Minibinder variants against a DUF402 domain-containing protein

The target was a DUF402 domain-containing protein from Actinomycetes, or possibly one domain of it. The binding site lay along one of its beta strands and the nearby loops, and the binder was a 92-residue minibinder. All structures and changes in binding were predicted by computation, and none was checked by measurement.

Target sequence: MEVIGDEVQLAFTKYDGSPHWHVPTRLLGDDEHGTWLHSPAGTRTWRPGLELIYDRPTVVCLPRHQRRERDGDQHWVATLYDTAPAGAMETYVDITTPAVWSAGRVTTVDVDLDVVQRGGEEPFIDDKDEFDLHRIAYGYPEELVTATRSAAAAVLAAVTWRTPPFDGVTARRWLALADPTWPPVPPPSS

Starting binder sequence: VTTEELFRDLDDVSPNDLIVEFLEPQPQAEIDALSARIEREVGLPKDSAILRRYEDSPQQFLVVKGSSPEQKRRAEDYLRGAGIPLRFLERQ

In the starting design, the first baseline, the binder's second strand paired with the target's strand. Backbone hydrogen bonds joined binder L51 to target G49 and E51, binder R53 to target E51 and I53, and binder E55, in the following loop, to target I53. Each candidate was made from the baseline, the best design so far, and compared with it.

Under L to Y at position 51, predicted affinity for the target held steady. Like leucine, tyrosine lay against target L50 and kept the backbone bonds to target G49 and E51. Elsewhere, binder R53 and E55 gained contact with target L52, while R53 left target L50 and binder D32 lost its salt bridge to target R47. The mutation was not kept.

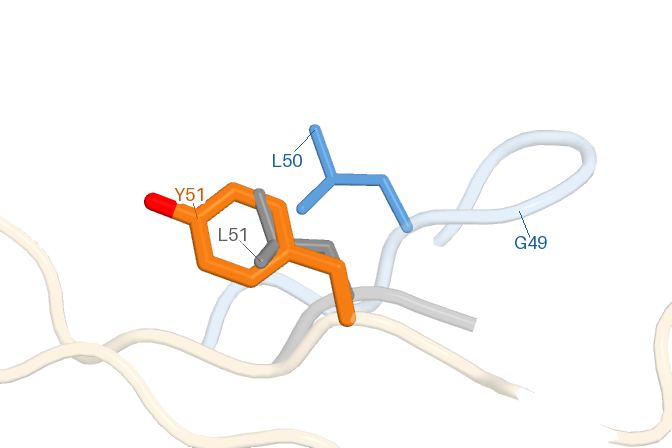
L to Y at position 51, with the old side chain in gray, the new one in orange, and target G49 and L50 in blue. These views use one predicted model apiece and draw its polar contacts as dashes; the text goes by what most predictions agree on, which may be fewer bonds.

The consequence of E to W at position 55 with D to M at position 56 was weakened binding in the prediction. Binder E55 had rested against target Y54 and Y81 and hydrogen bonded to Y81, while binder D56 had formed salt bridges with target R56 and R118. The candidate could not be placed reliably. Losing both carboxylates may have hurt, but the two effects could not be separated.

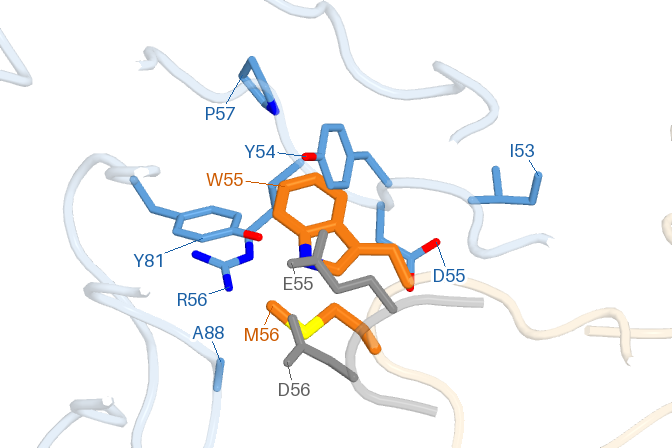
E to W at position 55 and D to M at position 56, overlaid on the baseline pose near target Y54, R56 and Y81.

When Y to I at position 54 was combined with E to D at position 55, modelled recognition of the target deteriorated. Binder Y54 had leaned on target I53, and no dependable pose showed what replaced that contact. Aspartate has the charge of glutamate but a shorter reach, so it may have missed target Y81, although either mutation could have been responsible.

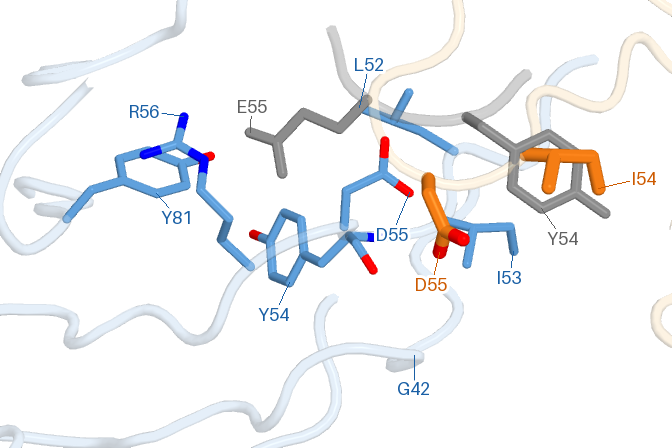
Y to I at position 54 and E to D at position 55, overlaid on the baseline pose near target I53, Y54 and Y81.

Under V to R at position 63, computed affinity went up sharply. Neither residue, on the binder's third strand, made a lasting contact with the target. Binder D56, however, gained packing and a backbone hydrogen bond with target D55, despite their like charges, and lost its contacts with target A88, M89 and R118. These shifts did not readily explain so large a gain. The candidate became the baseline.

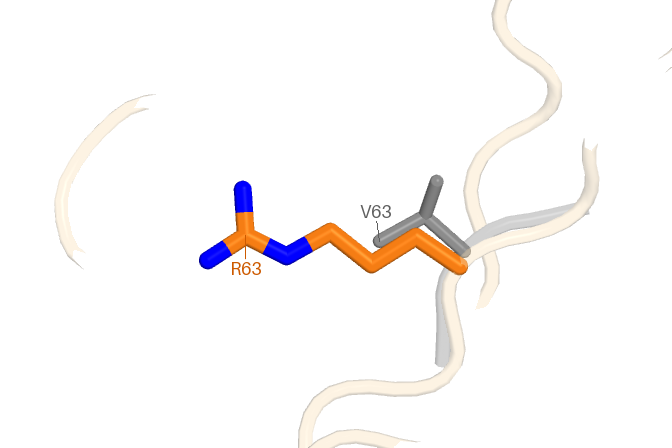
V to R at position 63, with no target residue near enough to be drawn.

The predicted consequence of Y to H at position 54 was greatly weakened binding. Tyrosine had covered target I53 from the end of the binder's second strand, whereas the histidine candidate had no trustworthy pose. A smaller, more polar ring may have been a poor partner for that hydrophobic side chain.

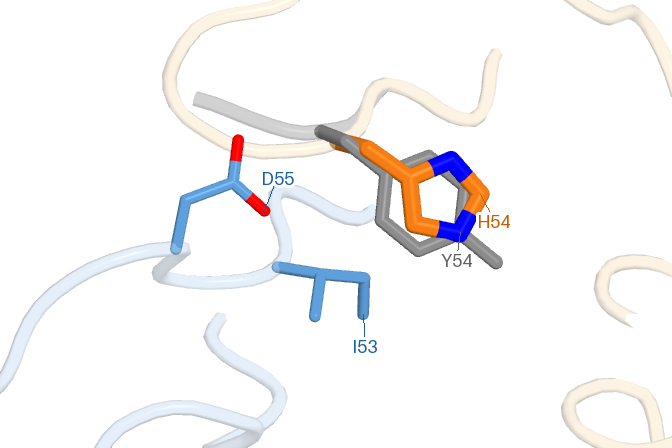
Y to H at position 54, overlaid on the baseline pose beside target I53 and D55.

With I to E at position 50, recognition was expected to deteriorate severely. Binder I50 had sat against target L50 and E51, and the new arrangement was uncertain. Glutamate probably removed hydrophobic packing while bringing a negative charge toward target E51.

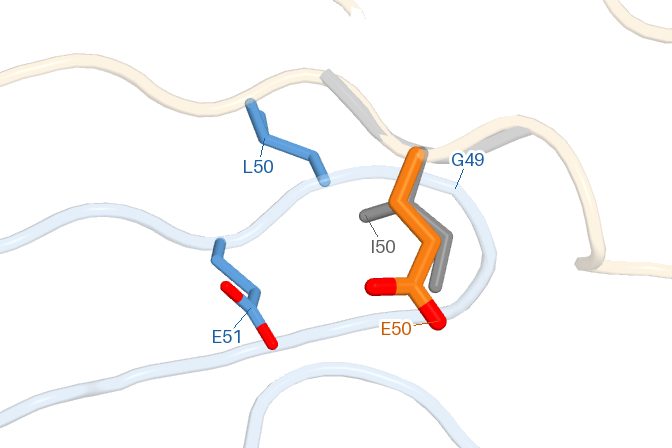
I to E at position 50, overlaid on the baseline pose beside target G49, L50 and E51.

Under R to H at position 52 and Y to E at position 54, predicted affinity fell steeply. Binder R52 had formed a salt bridge with target E51, though it lay near the like charge of target R44, and both original residues had touched target I53. No reliable pose emerged. Poorer coverage of I53 was a plausible cause, but neither mutation could be blamed alone.

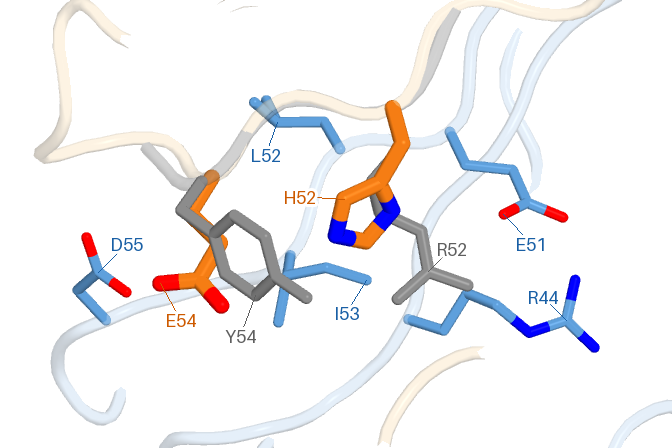
R to H at position 52 and Y to E at position 54, overlaid on the baseline pose near target R44, E51 and I53.

The consequence of E to M at position 55 was much weaker computed binding. Methionine still touched target Y54, but it lost glutamate's contacts with target Y81 and the backbone bonds to target I53 and D55. The binder shifted, and its D32 lost the salt bridge to target R47. The long, flexible side chain seemed unable to hold this end of the paired strand in place.

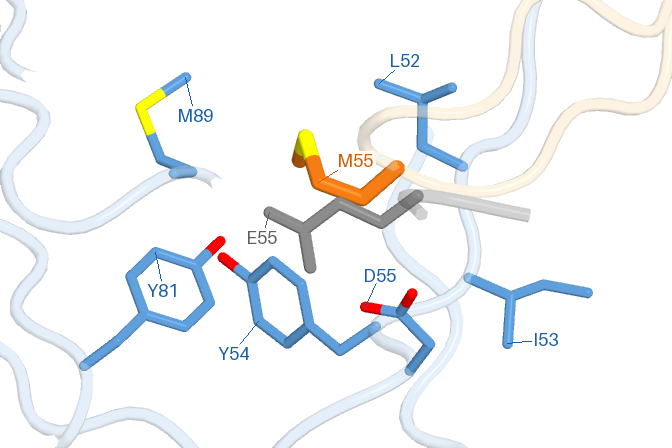
E to M at position 55, with target I53, Y54, D55 and Y81.

When Y to F at position 54 was made, modelled recognition deteriorated sharply. Phenylalanine retained the ring that had met target I53 and lacked only the hydroxyl, yet the candidate could not be positioned with confidence. No hydrogen bond to the target had been seen for that hydroxyl, so the contacts left the loss unexplained.

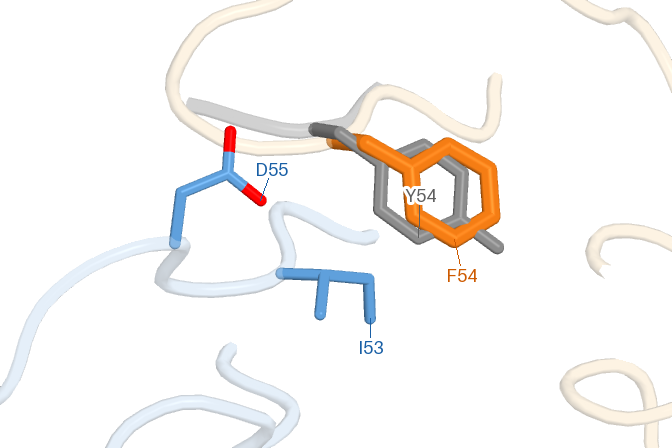
Y to F at position 54, overlaid on the baseline pose beside target I53 and D55.

Under I to M at position 50 and R to E at position 52, expected affinity dropped a long way. Binder I50 had packed against target L50 and E51, and binder R52 had paired with the charge of E51. Glutamate may have turned that attraction into repulsion, but the pose was unresolved and methionine could also have contributed.

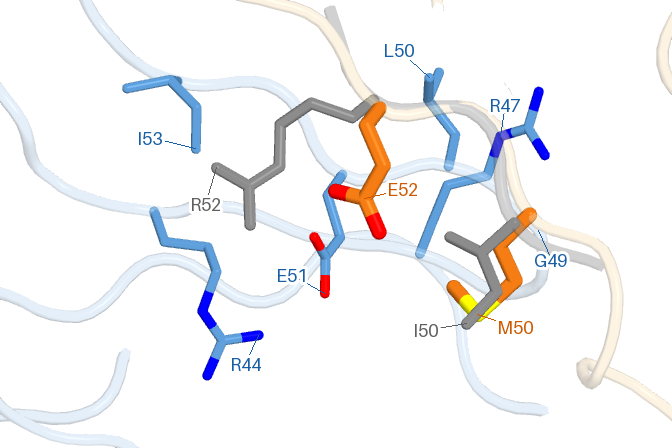
I to M at position 50 and R to E at position 52, overlaid on the baseline pose near target L50, E51 and I53.

The consequence of E to P at position 55 was a large loss of predicted binding. Glutamate had made backbone bonds to target I53 and D55, and the proline candidate gave no dependable pose. Proline lacks an amide hydrogen and restricts the backbone, so it probably disturbed this pairing.

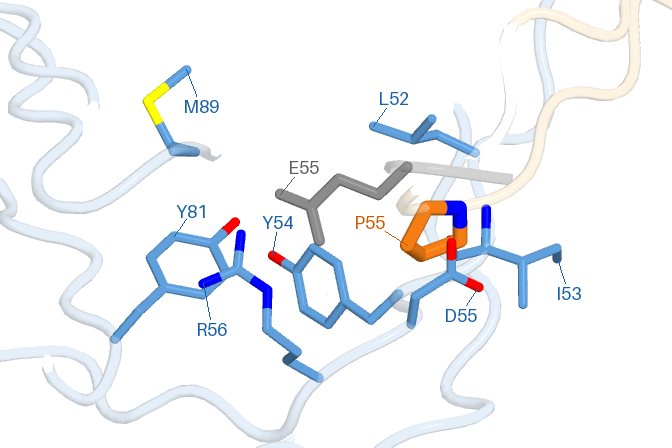
E to P at position 55, overlaid on the baseline pose near target I53, Y54, D55 and Y81.

With R to L at position 53, recognition was predicted to improve. Leucine made the same contacts as arginine, lying against target L50 and bonding through its backbone to target E51 and I53. No new contact explained the gain, though a compact hydrophobic side chain may have suited L50 better than a long, charged one. This mutation joined R63 in the baseline.

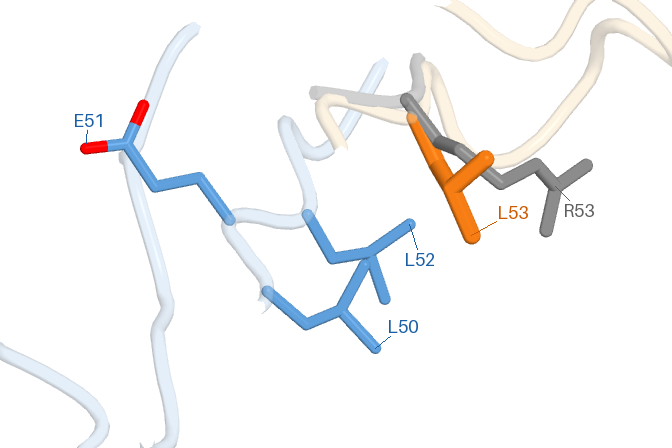
R to L at position 53, with target L50, E51 and L52.

Under R to I at position 52 and E to V at position 55, computed affinity went up. Binder I52 packed against target E51 and I53, giving up the salt bridge. Binder V55 lost the contacts with target Y81 but nestled among target L52, Y54 and M89 and, unlike methionine, kept both backbone bonds. Elsewhere, binder D9 reached target I53, while binder L10 touched target R44 and binder D11 formed a salt bridge with it.

Isoleucine and valine are beta-branched and favor an extended backbone, which may have steadied the pairing. Neither was tried alone, so the credit belonged to the pair, and both entered the baseline.

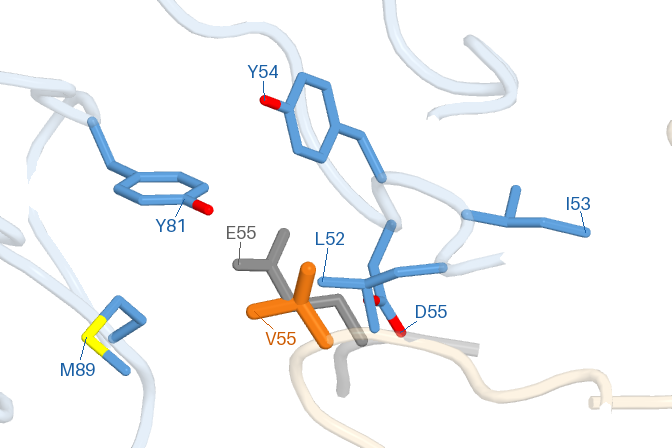
E to V at position 55, with target L52, I53, Y54, Y81 and M89.

The consequence of Y to W at position 54 with R to K at position 63 was preserved binding in the model. Tryptophan touched target I53 and D55, as tyrosine did in this baseline, and lysine sat near target R44, as arginine by now did. Binder L10 gained contact with target I53, while binder I50 and I52 lost some packing. Neither mutation was carried forward.

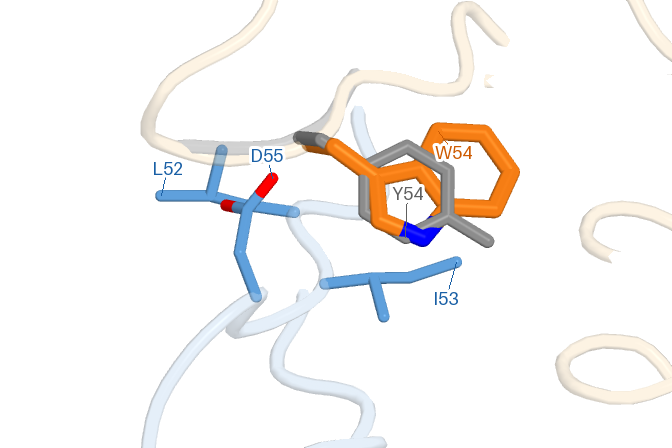
Y to W at position 54, with target L52, I53 and D55.

When Y to S at position 54 was made, predicted recognition deteriorated. Serine still touched target I53 and formed a hydrogen bond with target D55, where tyrosine had packed. That bond apparently did not make up for the broad surface of the ring, and tyrosine stayed.

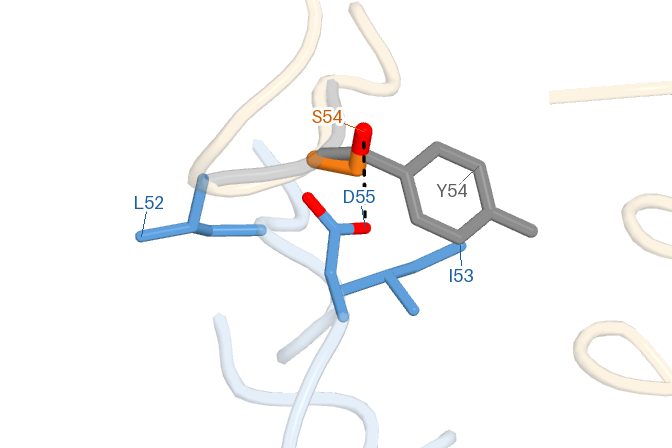
Y to S at position 54, with target L52, I53 and D55.

Under L to I at position 51, modelled affinity held steady. Isoleucine kept the backbone bonds to target G49 and E51 and the packing against target L50. Together with the earlier tyrosine result, this suggested that the position accepted several bulky side chains. The baseline was unchanged.

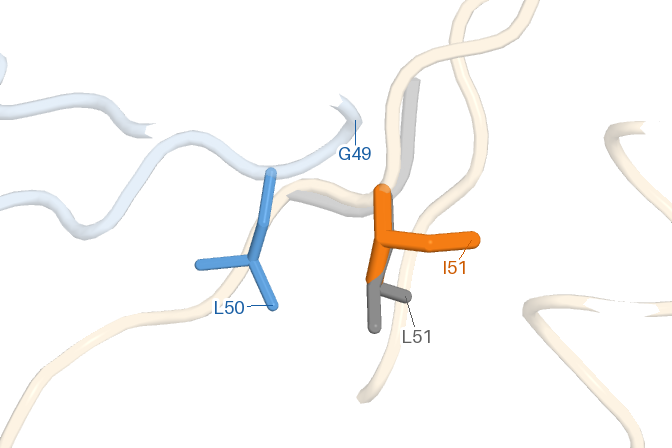
L to I at position 51, with target G49 and L50.

The best design overall carried R to I at position 52, R to L at position 53, E to V at position 55 and V to R at position 63. It was predicted to bind far better than the start, with a confidently modelled interface.

Final binder sequence: VTTEELFRDLDDVSPNDLIVEFLEPQPQAEIDALSARIEREVGLPKDSAILILYVDSPQQFLRVKGSSPEQKRRAEDYLRGAGIPLRFLERQ

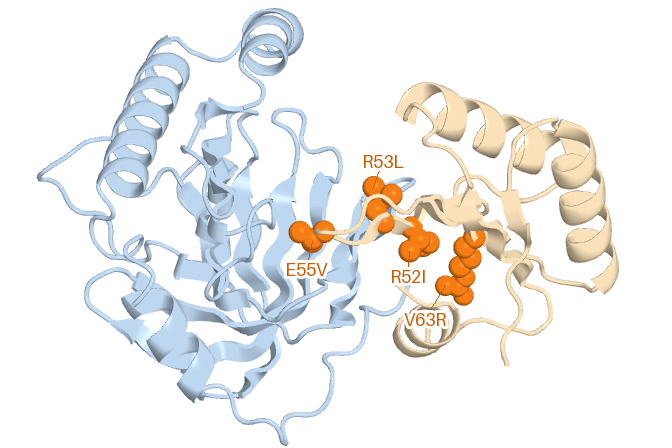
The whole final complex, with the target in pale blue, the binder in pale orange and the side chains that differ from the start as orange spheres.

The predictions favored a binder whose positions 50 to 55 ran along target G49 to D55, joined by backbone hydrogen bonds and largely hydrophobic packing. On the binder, that meant isoleucine at 50, leucine, isoleucine or tyrosine at 51, leucine at 53, and isoleucine at 52 together with valine at 55. Position 54 favored tyrosine, with tryptophan tolerated alongside lysine at 63. Arginine at 63 was strongly preferred to valine, for reasons that remained unclear. Around this core, binder D11 and D12 formed salt bridges with target R44, and binder D56 with target R56.

The predictions disfavored glutamate at binder position 50, histidine, phenylalanine or serine at 54, and methionine or proline at 55. Paired mutations that put glutamate at 52 or 54 also fared poorly. Hydrophobicity alone was therefore not enough, and the favored side chains were those that covered the target's strand while leaving the backbone pairing intact.